Researcher: The target is a RelE/ParE family toxin of a type II toxin-antitoxin system from Christensenella: MGYKVRLTESARKDLRGIGDYIYFDLKEPETSRDIVQGILDSAEALRETPARHEFIDNKVLAKMGVRKQYYKNYVVFYRIIETALEVQIFAILHMRVDAKAVLIKRLK

The starting binder is a nanobody: QVQLQESGGGLVQAGGSLRLSCAVSGIPFSRTHSYWYRQAPGKQRELVAIIYILGLTLYADSAKGRFTISRDNTKNTVYLQMDNLKPEDTAVYYCNAKINGTSYWGQGTQVTVSS

Structure prediction before any mutation:
């Protein structure tokens, strides 16, 4: 018995943007596929033990249940919706991005 | 014993439609990333479309707006709906599934678009 993993539309757009940038702008199609696959494989693995990863290091967001998981230079931000047994991935950002404003906006 | 079986190819007039299917067995299909490639005579194999796990899709420029990749996890099948076909789409179409860093290939299905 595990959780379902779901990407919000915003998270899907984040990941499409990452993949498209590497594929078309950097002209590295294999790297693009590897990065997108790796992020999604890492996200799918959350279905087993989603509470294992730490809360984000921001008190307001952590109180809202925001957690993070890294894959290479990218961070997957998610919440656990216990009533639905769902891991909701709502942002996927490069680690150099200041995520606070983005995450707050997407939560309300 | 991983098997990928493409079907649905054939001869169609320009402007027509075809739906390709790829039935996958021997691996956990819901954890695979699925691809369609094509290869025309004398050309290099090229990507047509990807459907990753969790439903994210990517299309080559030549396929955008005309082709749709989809999957049905209950049937362990990935599809390529091809609309408004052009003679330039004539090729052998190959299904590919990737899991845990390993790729598996089907044998291909011929699509021929006549003018």
């Amino acid at each position: 018995m595990g959780y379902k993993v779901r990407l919000t539309e915003s998270a899907r757009k984040d990941l499409r943007g990452i993949g498209d940038y590497i594929y078309f702008d950097l002209k590295e199609p294999e790297t693009s596929r590897d990065i997108v696959q790796g992020i999604l494989d890492s996200a799918e693995a959350l279905r087993e033990t989603p509470a294992r990863h730490e809360f984000i290091d921001n008190k307001v967001l952590a109180k809202m249940g925001v957690r993070k998981q890294y894959y290479k230079n990218y961070v997957v931000f998610y919440r656990i919706i216990e009533t639905a047994l769902e891991v909701q991935i709502f942002a996927i950002l490069h680690m150099r991005v200041d995520a606070k404003a983005v995450l707050i906006k997407r939560l309300k | 014993q991983v098997q990928l079986q493409e079907s649905g190819g054939g001869l169609v007039q320009a402007g027509g439609s075809l739906r390709l299917s790829c039935a996958v067995s021997g691996i956990p299909f819901s954890r695979t990333h699925s691809y369609w490639y094509r290869q025309a005579p004398g050309k290099q194999r090229e990507l047509v479309a990807i459907i990753y796990i969790l439903g994210l899709t990517l299309y080559a420029d030549s396929a955008k707006g005309r082709f749709t990749i989809s999957r049905d996890n209950t049937k362990n099948t990935v599809y390529l709906q091809m609309d408004n076909l052009k003679p330039e789409d004539t090729a052998v179409y190959y299904c590919n599934a990737k899991i845990n860093g390993t790729s598996y290939w089907g044998q291909g299905t011929q699509v021929t678009v006549s003018s």

Where do they meet?

Modeller: All the structures and outcomes here are computed predictions, not measurements. Numbering runs sequentially along each chain, without an antibody scheme.

The binder's CDR2 loop sets Tyr52, Ile53, Leu54 and Leu56 around target Leu40, reaching Leu15 and Val36 on the target's helices and Val5 and Leu7 on a strand. In CDR1, His33 hydrogen-bonds to target Asp41, and Tyr35 to target Gln37.

Researcher: Does swapping the binder's leucine 58 to threonine and tyrosine 59 to leucine improve recognition?

Modeller: Yes, predicted recognition improves, and this becomes the running best. Leu58 only grazes target Asp20 and Tyr23, and Tyr59 target Phe24. Neither replacement keeps a steady contact. Binder Gly55 gains a backbone hydrogen bond to target Arg12, which may help, although binder Arg31 nears the like charge of target Arg47.

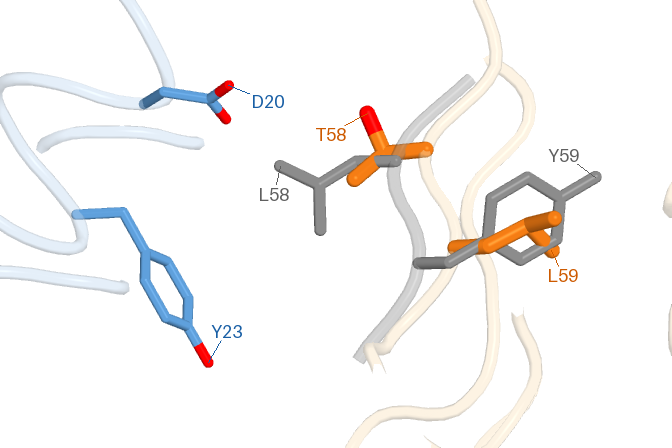
Leucine 58 to threonine and tyrosine 59 to leucine, with old side chains gray, new ones orange, and target Asp20 and Tyr23 blue. Here and below, any dashes link polar atoms that lie close in one sampled model; the text follows the consensus of the predictions, so the two can differ.

Researcher: Characterise the outcome of tyrosine 52 to glutamine.

Modeller: Greatly impaired binding is predicted. Tyr52 lies against target Val36, Gln37 and Leu40, whereas the glutamine design cannot be placed reliably. A flexible, polar side chain probably cannot replace the ring's broad surface.

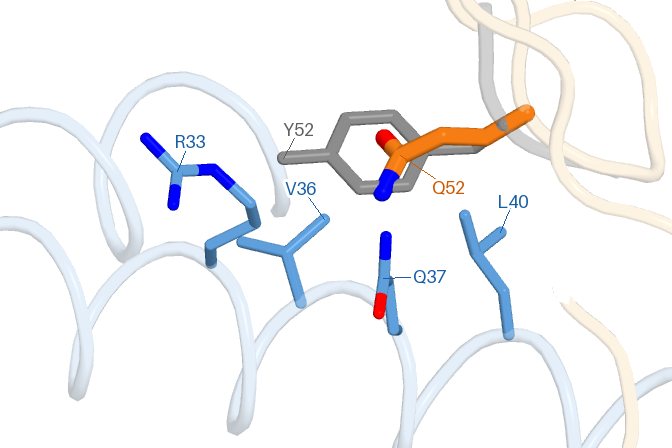
Tyrosine 52 to glutamine, with target Val36, Gln37 and Leu40.

Researcher: With tyrosine 35 to isoleucine and leucine 56 to lysine, would binding get stronger?

Modeller: No, it is expected to weaken sharply, and no dependable pose emerges. Isoleucine cannot make Tyr35's hydrogen bond to target Gln37, and lysine brings a charge where Leu56 meets target Arg12, Leu15 and Leu40. Either swap could be responsible.

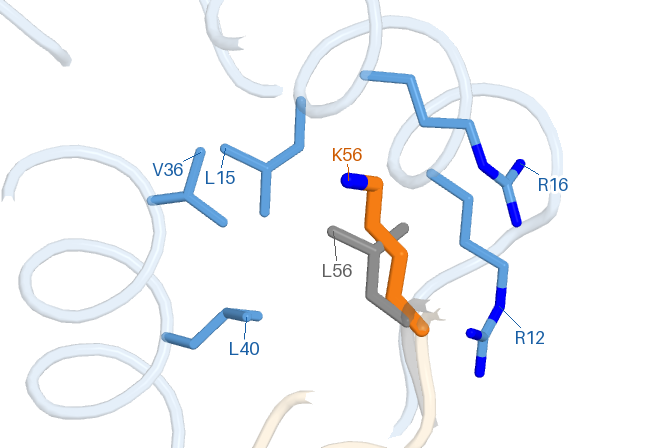
Leucine 56 to lysine, laid onto the earlier design's pose, with target Arg12, Leu15 and Leu40.

Researcher: What does tyrosine 52 to histidine do to the interaction?

Modeller: It loosens the modelled interaction. His52 still meets target Gln37 and Leu40 but misses Val36, and binder Ile50 loses target Arg33. Although binder His33 gains target Leu40, the smaller, more polar ring seems to cover this helix less well.

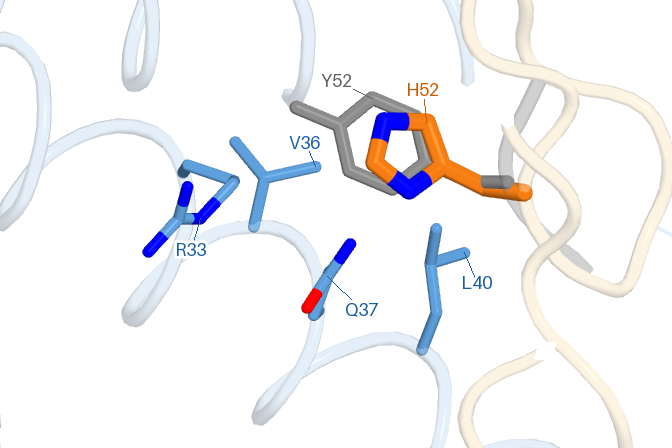
Tyrosine 52 to histidine, with target Arg33, Val36, Gln37 and Leu40.

Researcher: Is tyrosine 52 to valine with glycine 55 to isoleucine an upgrade or a downgrade?

Modeller: A large predicted downgrade, with no trustworthy placement. Valine is hydrophobic but probably too short to span target Val36, Gln37 and Leu40 as tyrosine does. Isoleucine might also strain the loop where Gly55's backbone bonds to target Arg12.

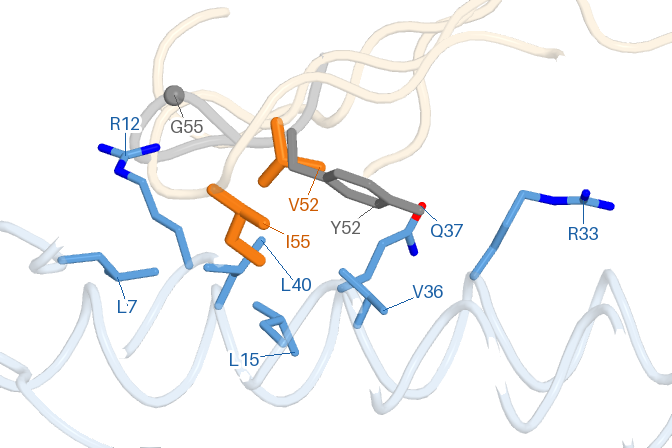
Tyrosine 52 to valine and glycine 55 to isoleucine, laid onto the earlier design's pose, with target Arg12, Val36 and Leu40.

Researcher: Do arginine 31 to leucine and leucine 54 to tyrosine improve recognition?

Modeller: No, predicted recognition worsens greatly. Leu31 removes the like charge near target Arg47 and touches Glu44. Tyr54 keeps leucine's contacts with target Val5, Leu7, Leu40 and Arg12, and hydrogen-bonds to Glu44. Other contacts appear too, but binder Ile53, Gly55 and Leu56 lose their links to target Asp41, Arg12 and Leu40 respectively, suggesting that CDR2 sits less well.

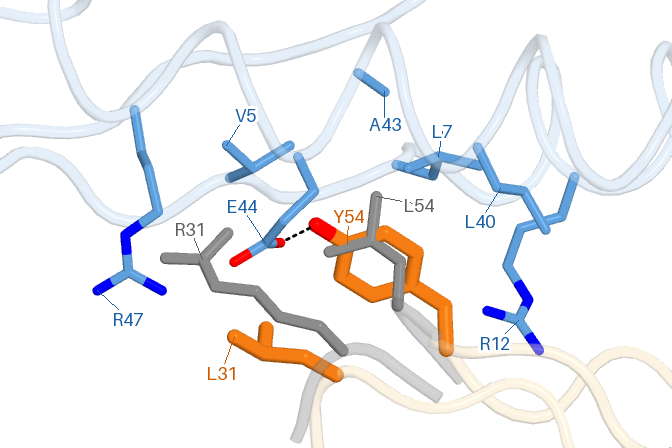
Leucine 54 to tyrosine and arginine 31 to leucine, with target Val5, Leu7, Glu44 and Arg47.

Researcher: Characterise isoleucine 53 to threonine together with threonine 57 to isoleucine.

Modeller: Computed binding is severely impaired. Ile53 spans target Leu40, Asp41 and Glu44, while Thr53 reaches only Glu44, and binder Gly55 loses its bond to target Arg12. Position 57 just brushes target Arg16 either way, so lost nonpolar bulk at 53 is the likelier cause, though it isn't isolated.

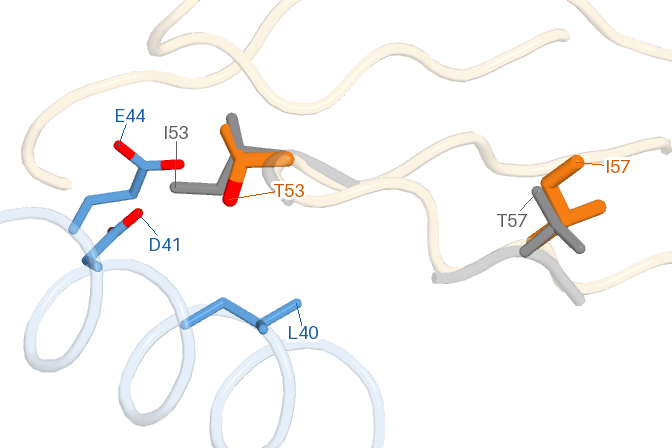
Isoleucine 53 to threonine and threonine 57 to isoleucine, with target Leu40, Asp41 and Glu44.

Researcher: Would tyrosine 52 to asparagine strengthen binding?

Modeller: No, predicted binding is far weaker, and the pose is uncertain. A short amide presumably leaves bare the stretch of target Val36, Gln37 and Leu40 that tyrosine covers. Histidine's milder loss also fits a preference for a ring.

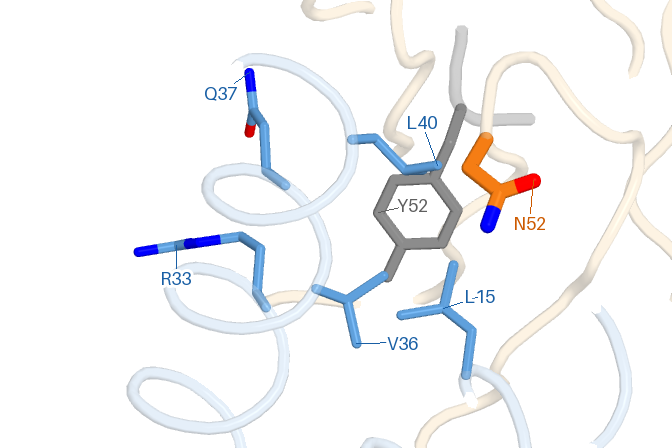
Tyrosine 52 to asparagine, with target Val36, Gln37 and Leu40.

Researcher: Say what leucine 56 to glutamine does to the interaction.

Modeller: Nothing notable; the modelled interaction holds, and the running best keeps leucine. Gln56 retains contact with target Arg12, Leu15 and Leu40 and adds hydrogen bonds to Arg12, including its backbone. Binder Arg31 also leaves target Arg47. However, binder Gly55 loses its own bond to Arg12, so gains and losses may cancel.

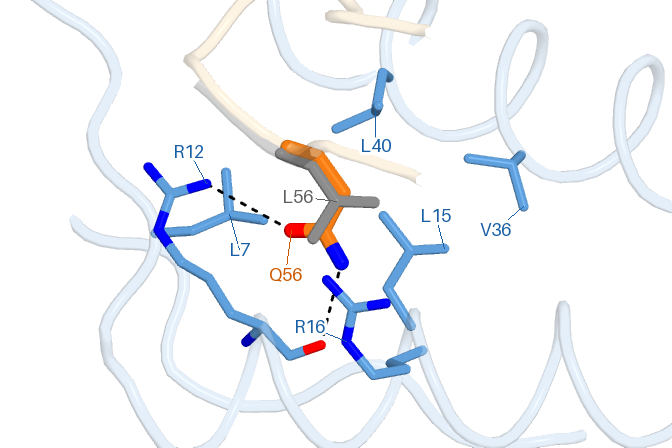
Leucine 56 to glutamine, with target Arg12, Leu15 and Leu40.

Researcher: Is arginine 31 to tyrosine with leucine 56 to tryptophan an upgrade or a downgrade?

Modeller: A steep predicted downgrade, without a reliable complex. Tyrosine would remove the like charge near target Arg47, but tryptophan may be too bulky for leucine's place among target Arg12, Leu15 and Leu40. The effects can't be separated.

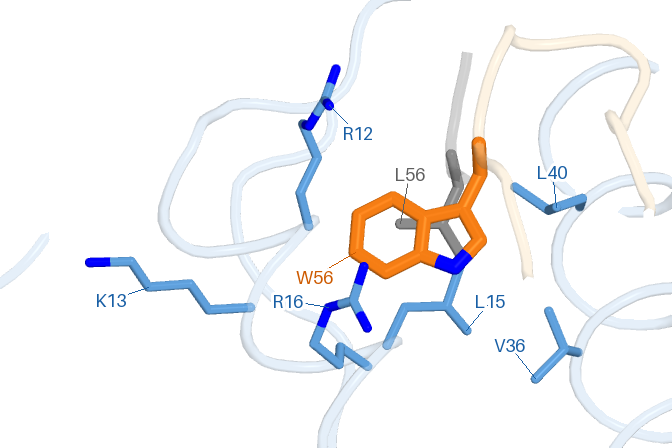
Leucine 56 to tryptophan, with target Arg12, Leu15 and Leu40.

Researcher: Does leucine 56 to phenylalanine improve recognition?

Modeller: Yes, predicted recognition improves, and the running best takes Phe56. Leucine meets target Arg12, Leu15 and Leu40, while the ring meets Leu15, Arg16, Val36 and Leu40. It appears to fill the hydrophobic space between the helices more fully. Elsewhere, binder Leu47 gains target Arg33, and binder Ile53 loses target Asp41.

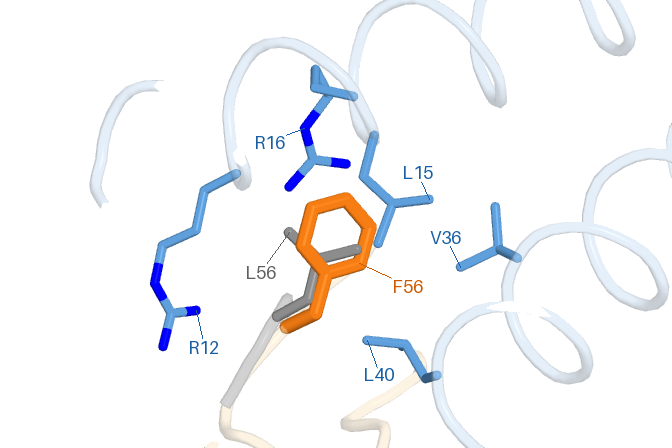
Leucine 56 to phenylalanine, with target Leu15, Arg16, Val36 and Leu40.

Researcher: Characterise glycine 55 to aspartate combined with threonine 57 to isoleucine.

Modeller: Improved binding is predicted, and both swaps join the running best. Before and after, position 55 only skims target Arg12 and the backbone at 57 hydrogen-bonds to target Arg16. Aspartate could complement those arginines' charge, but the contacts don't explain the gain.

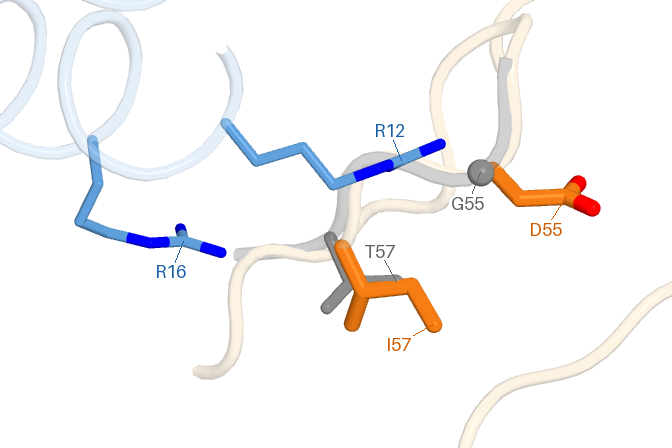
Glycine 55 to aspartate and threonine 57 to isoleucine, with target Arg12 and Arg16.

Researcher: If the binder carried phenylalanine 56 to aspartate and threonine 58 to arginine, would binding strengthen?

Modeller: No, it is expected to weaken greatly. Asp56 forms a salt bridge with target Arg12 but gives up the ring's contacts with Leu15, Arg16, Val36 and Leu40. Arg58 puts a positive charge beside target Arg16, which threonine only grazes. Lost packing and repulsion may both contribute.

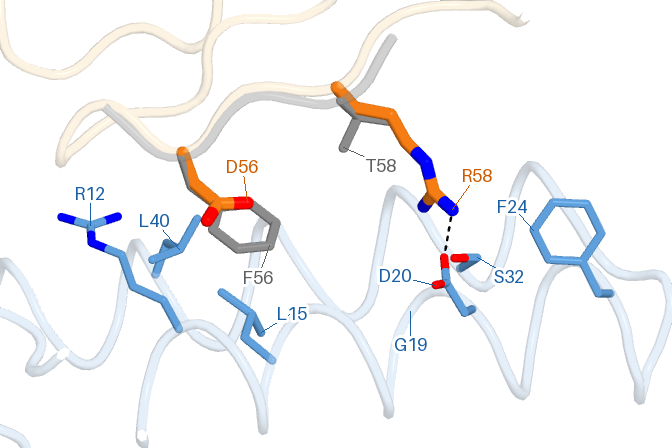
Phenylalanine 56 to aspartate and threonine 58 to arginine, with target Arg12, Leu15, Asp20 and Leu40.

Researcher: What does leucine 54 to tyrosine do on its own?

Modeller: It loosens the predicted interaction. Tyr54 keeps target Val5, Leu7, Leu40 and the backbone bond to Arg12. Target Glu44 gains a hydrogen bond from it and a salt bridge from binder Arg31, which also nears target Arg47. But binder Phe56 loses target Val36, and binder Ile57 its bond to target Arg16, so the larger side chain may displace the loop.

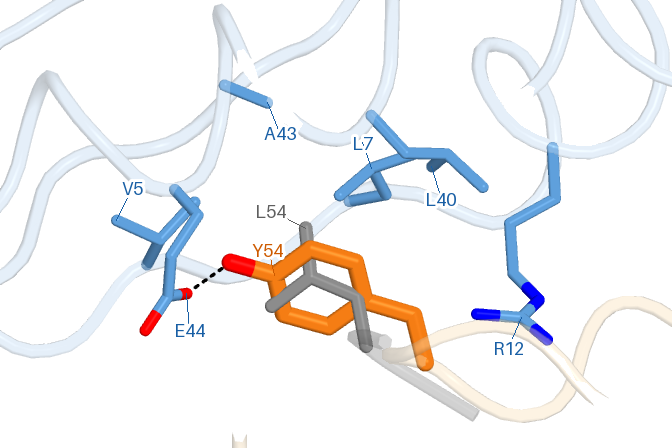
Leucine 54 to tyrosine, with target Val5, Leu7, Leu40 and Glu44.

Researcher: Is serine 34 to isoleucine an upgrade or a downgrade?

Modeller: A predicted upgrade, carried into the running best. Neither side chain at this CDR1 position steadily touches the target. Binder Arg31 approaches target Arg47, and Lys98 in CDR3 loses target Gln37, neither of which explains the result. Isoleucine might support the loop from within the nanobody.

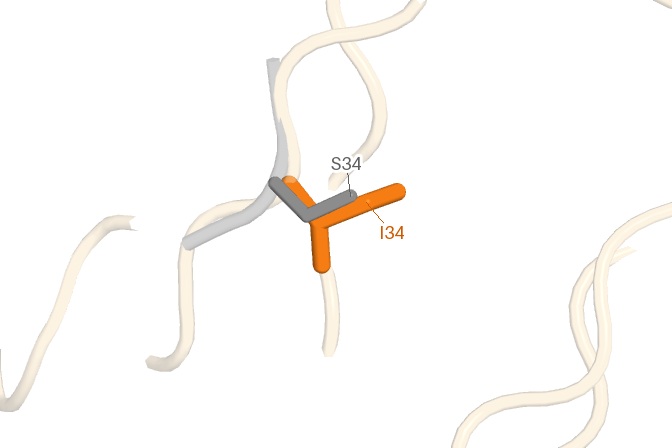
Serine 34 to isoleucine, with no target residue close enough to draw.

Researcher: Do tyrosine 35 to proline and phenylalanine 56 to leucine improve recognition?

Modeller: No, computed recognition worsens. Pro35 trades the hydrogen bond to target Gln37 for contact with Arg33, and Leu56 falls short of target Val36. Binder Tyr37 and Asn96 gain hydrogen bonds to target Arg33, but binder Arg31 loses a salt bridge to target Glu48, and binder Ile57 its bond to target Arg16. Either swap may account for the decline.

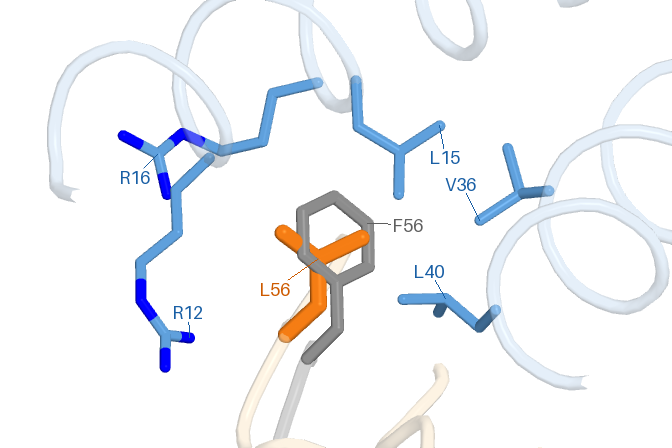
Phenylalanine 56 to leucine, with target Leu15, Arg16, Val36 and Leu40.

Researcher: Which design is best overall?

Modeller: The one carrying Ile34, Asp55, Phe56, Ile57, Thr58 and Leu59. Its modelled interface is confident, and it is predicted to bind far better than the start: QVQLQESGGGLVQAGGSLRLSCAVSGIPFSRTHIYWYRQAPGKQRELVAIIYILDFITLADSAKGRFTISRDNTKNTVYLQMDNLKPEDTAVYYCNAKINGTSYWGQGTQVTVSS

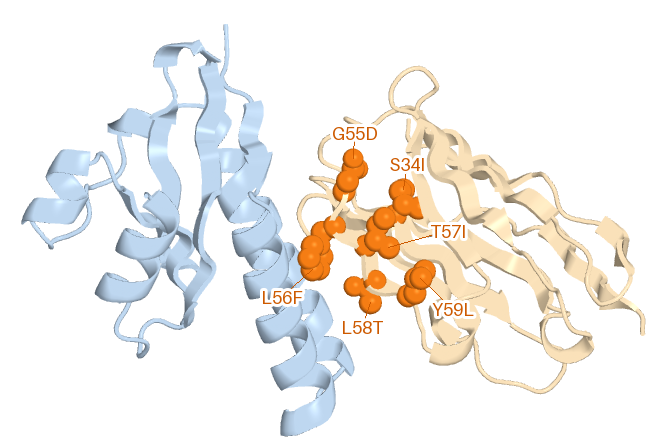
The whole final complex, with the target pale blue, the binder pale orange, and side chains that differ from the start as orange spheres.

Researcher: What does this target want from a binder?

Modeller: The predictions favor a hydrophobic CDR2 fitted around target Leu40. That means tyrosine at 52 across target Val36 and Gln37, probably a nonpolar residue such as isoleucine at 53, and leucine rather than tyrosine at 54 against target Val5 and Leu7. At 56, phenylalanine reaches from target Leu15 to Val36 and does best, while leucine and glutamine are tolerated.

Around that core, the favored design has backbone hydrogen bonds from binder Leu54 and Ile57 to target Arg12 and Arg16. Binder Arg31, His33 and Tyr35 supply polar links to target Glu48, Asp41 and Gln37 respectively. Positions with little direct contact, such as 34, can matter too.

The predictions argue against smaller side chains at 52. Less certainly, because those swaps come in pairs, they disfavor charge or tryptophan at 56, arginine at 58, and replacing Tyr35. They also favor preserving the loop's close hydrophobic fit over adding a hydrogen bond or salt bridge at its expense.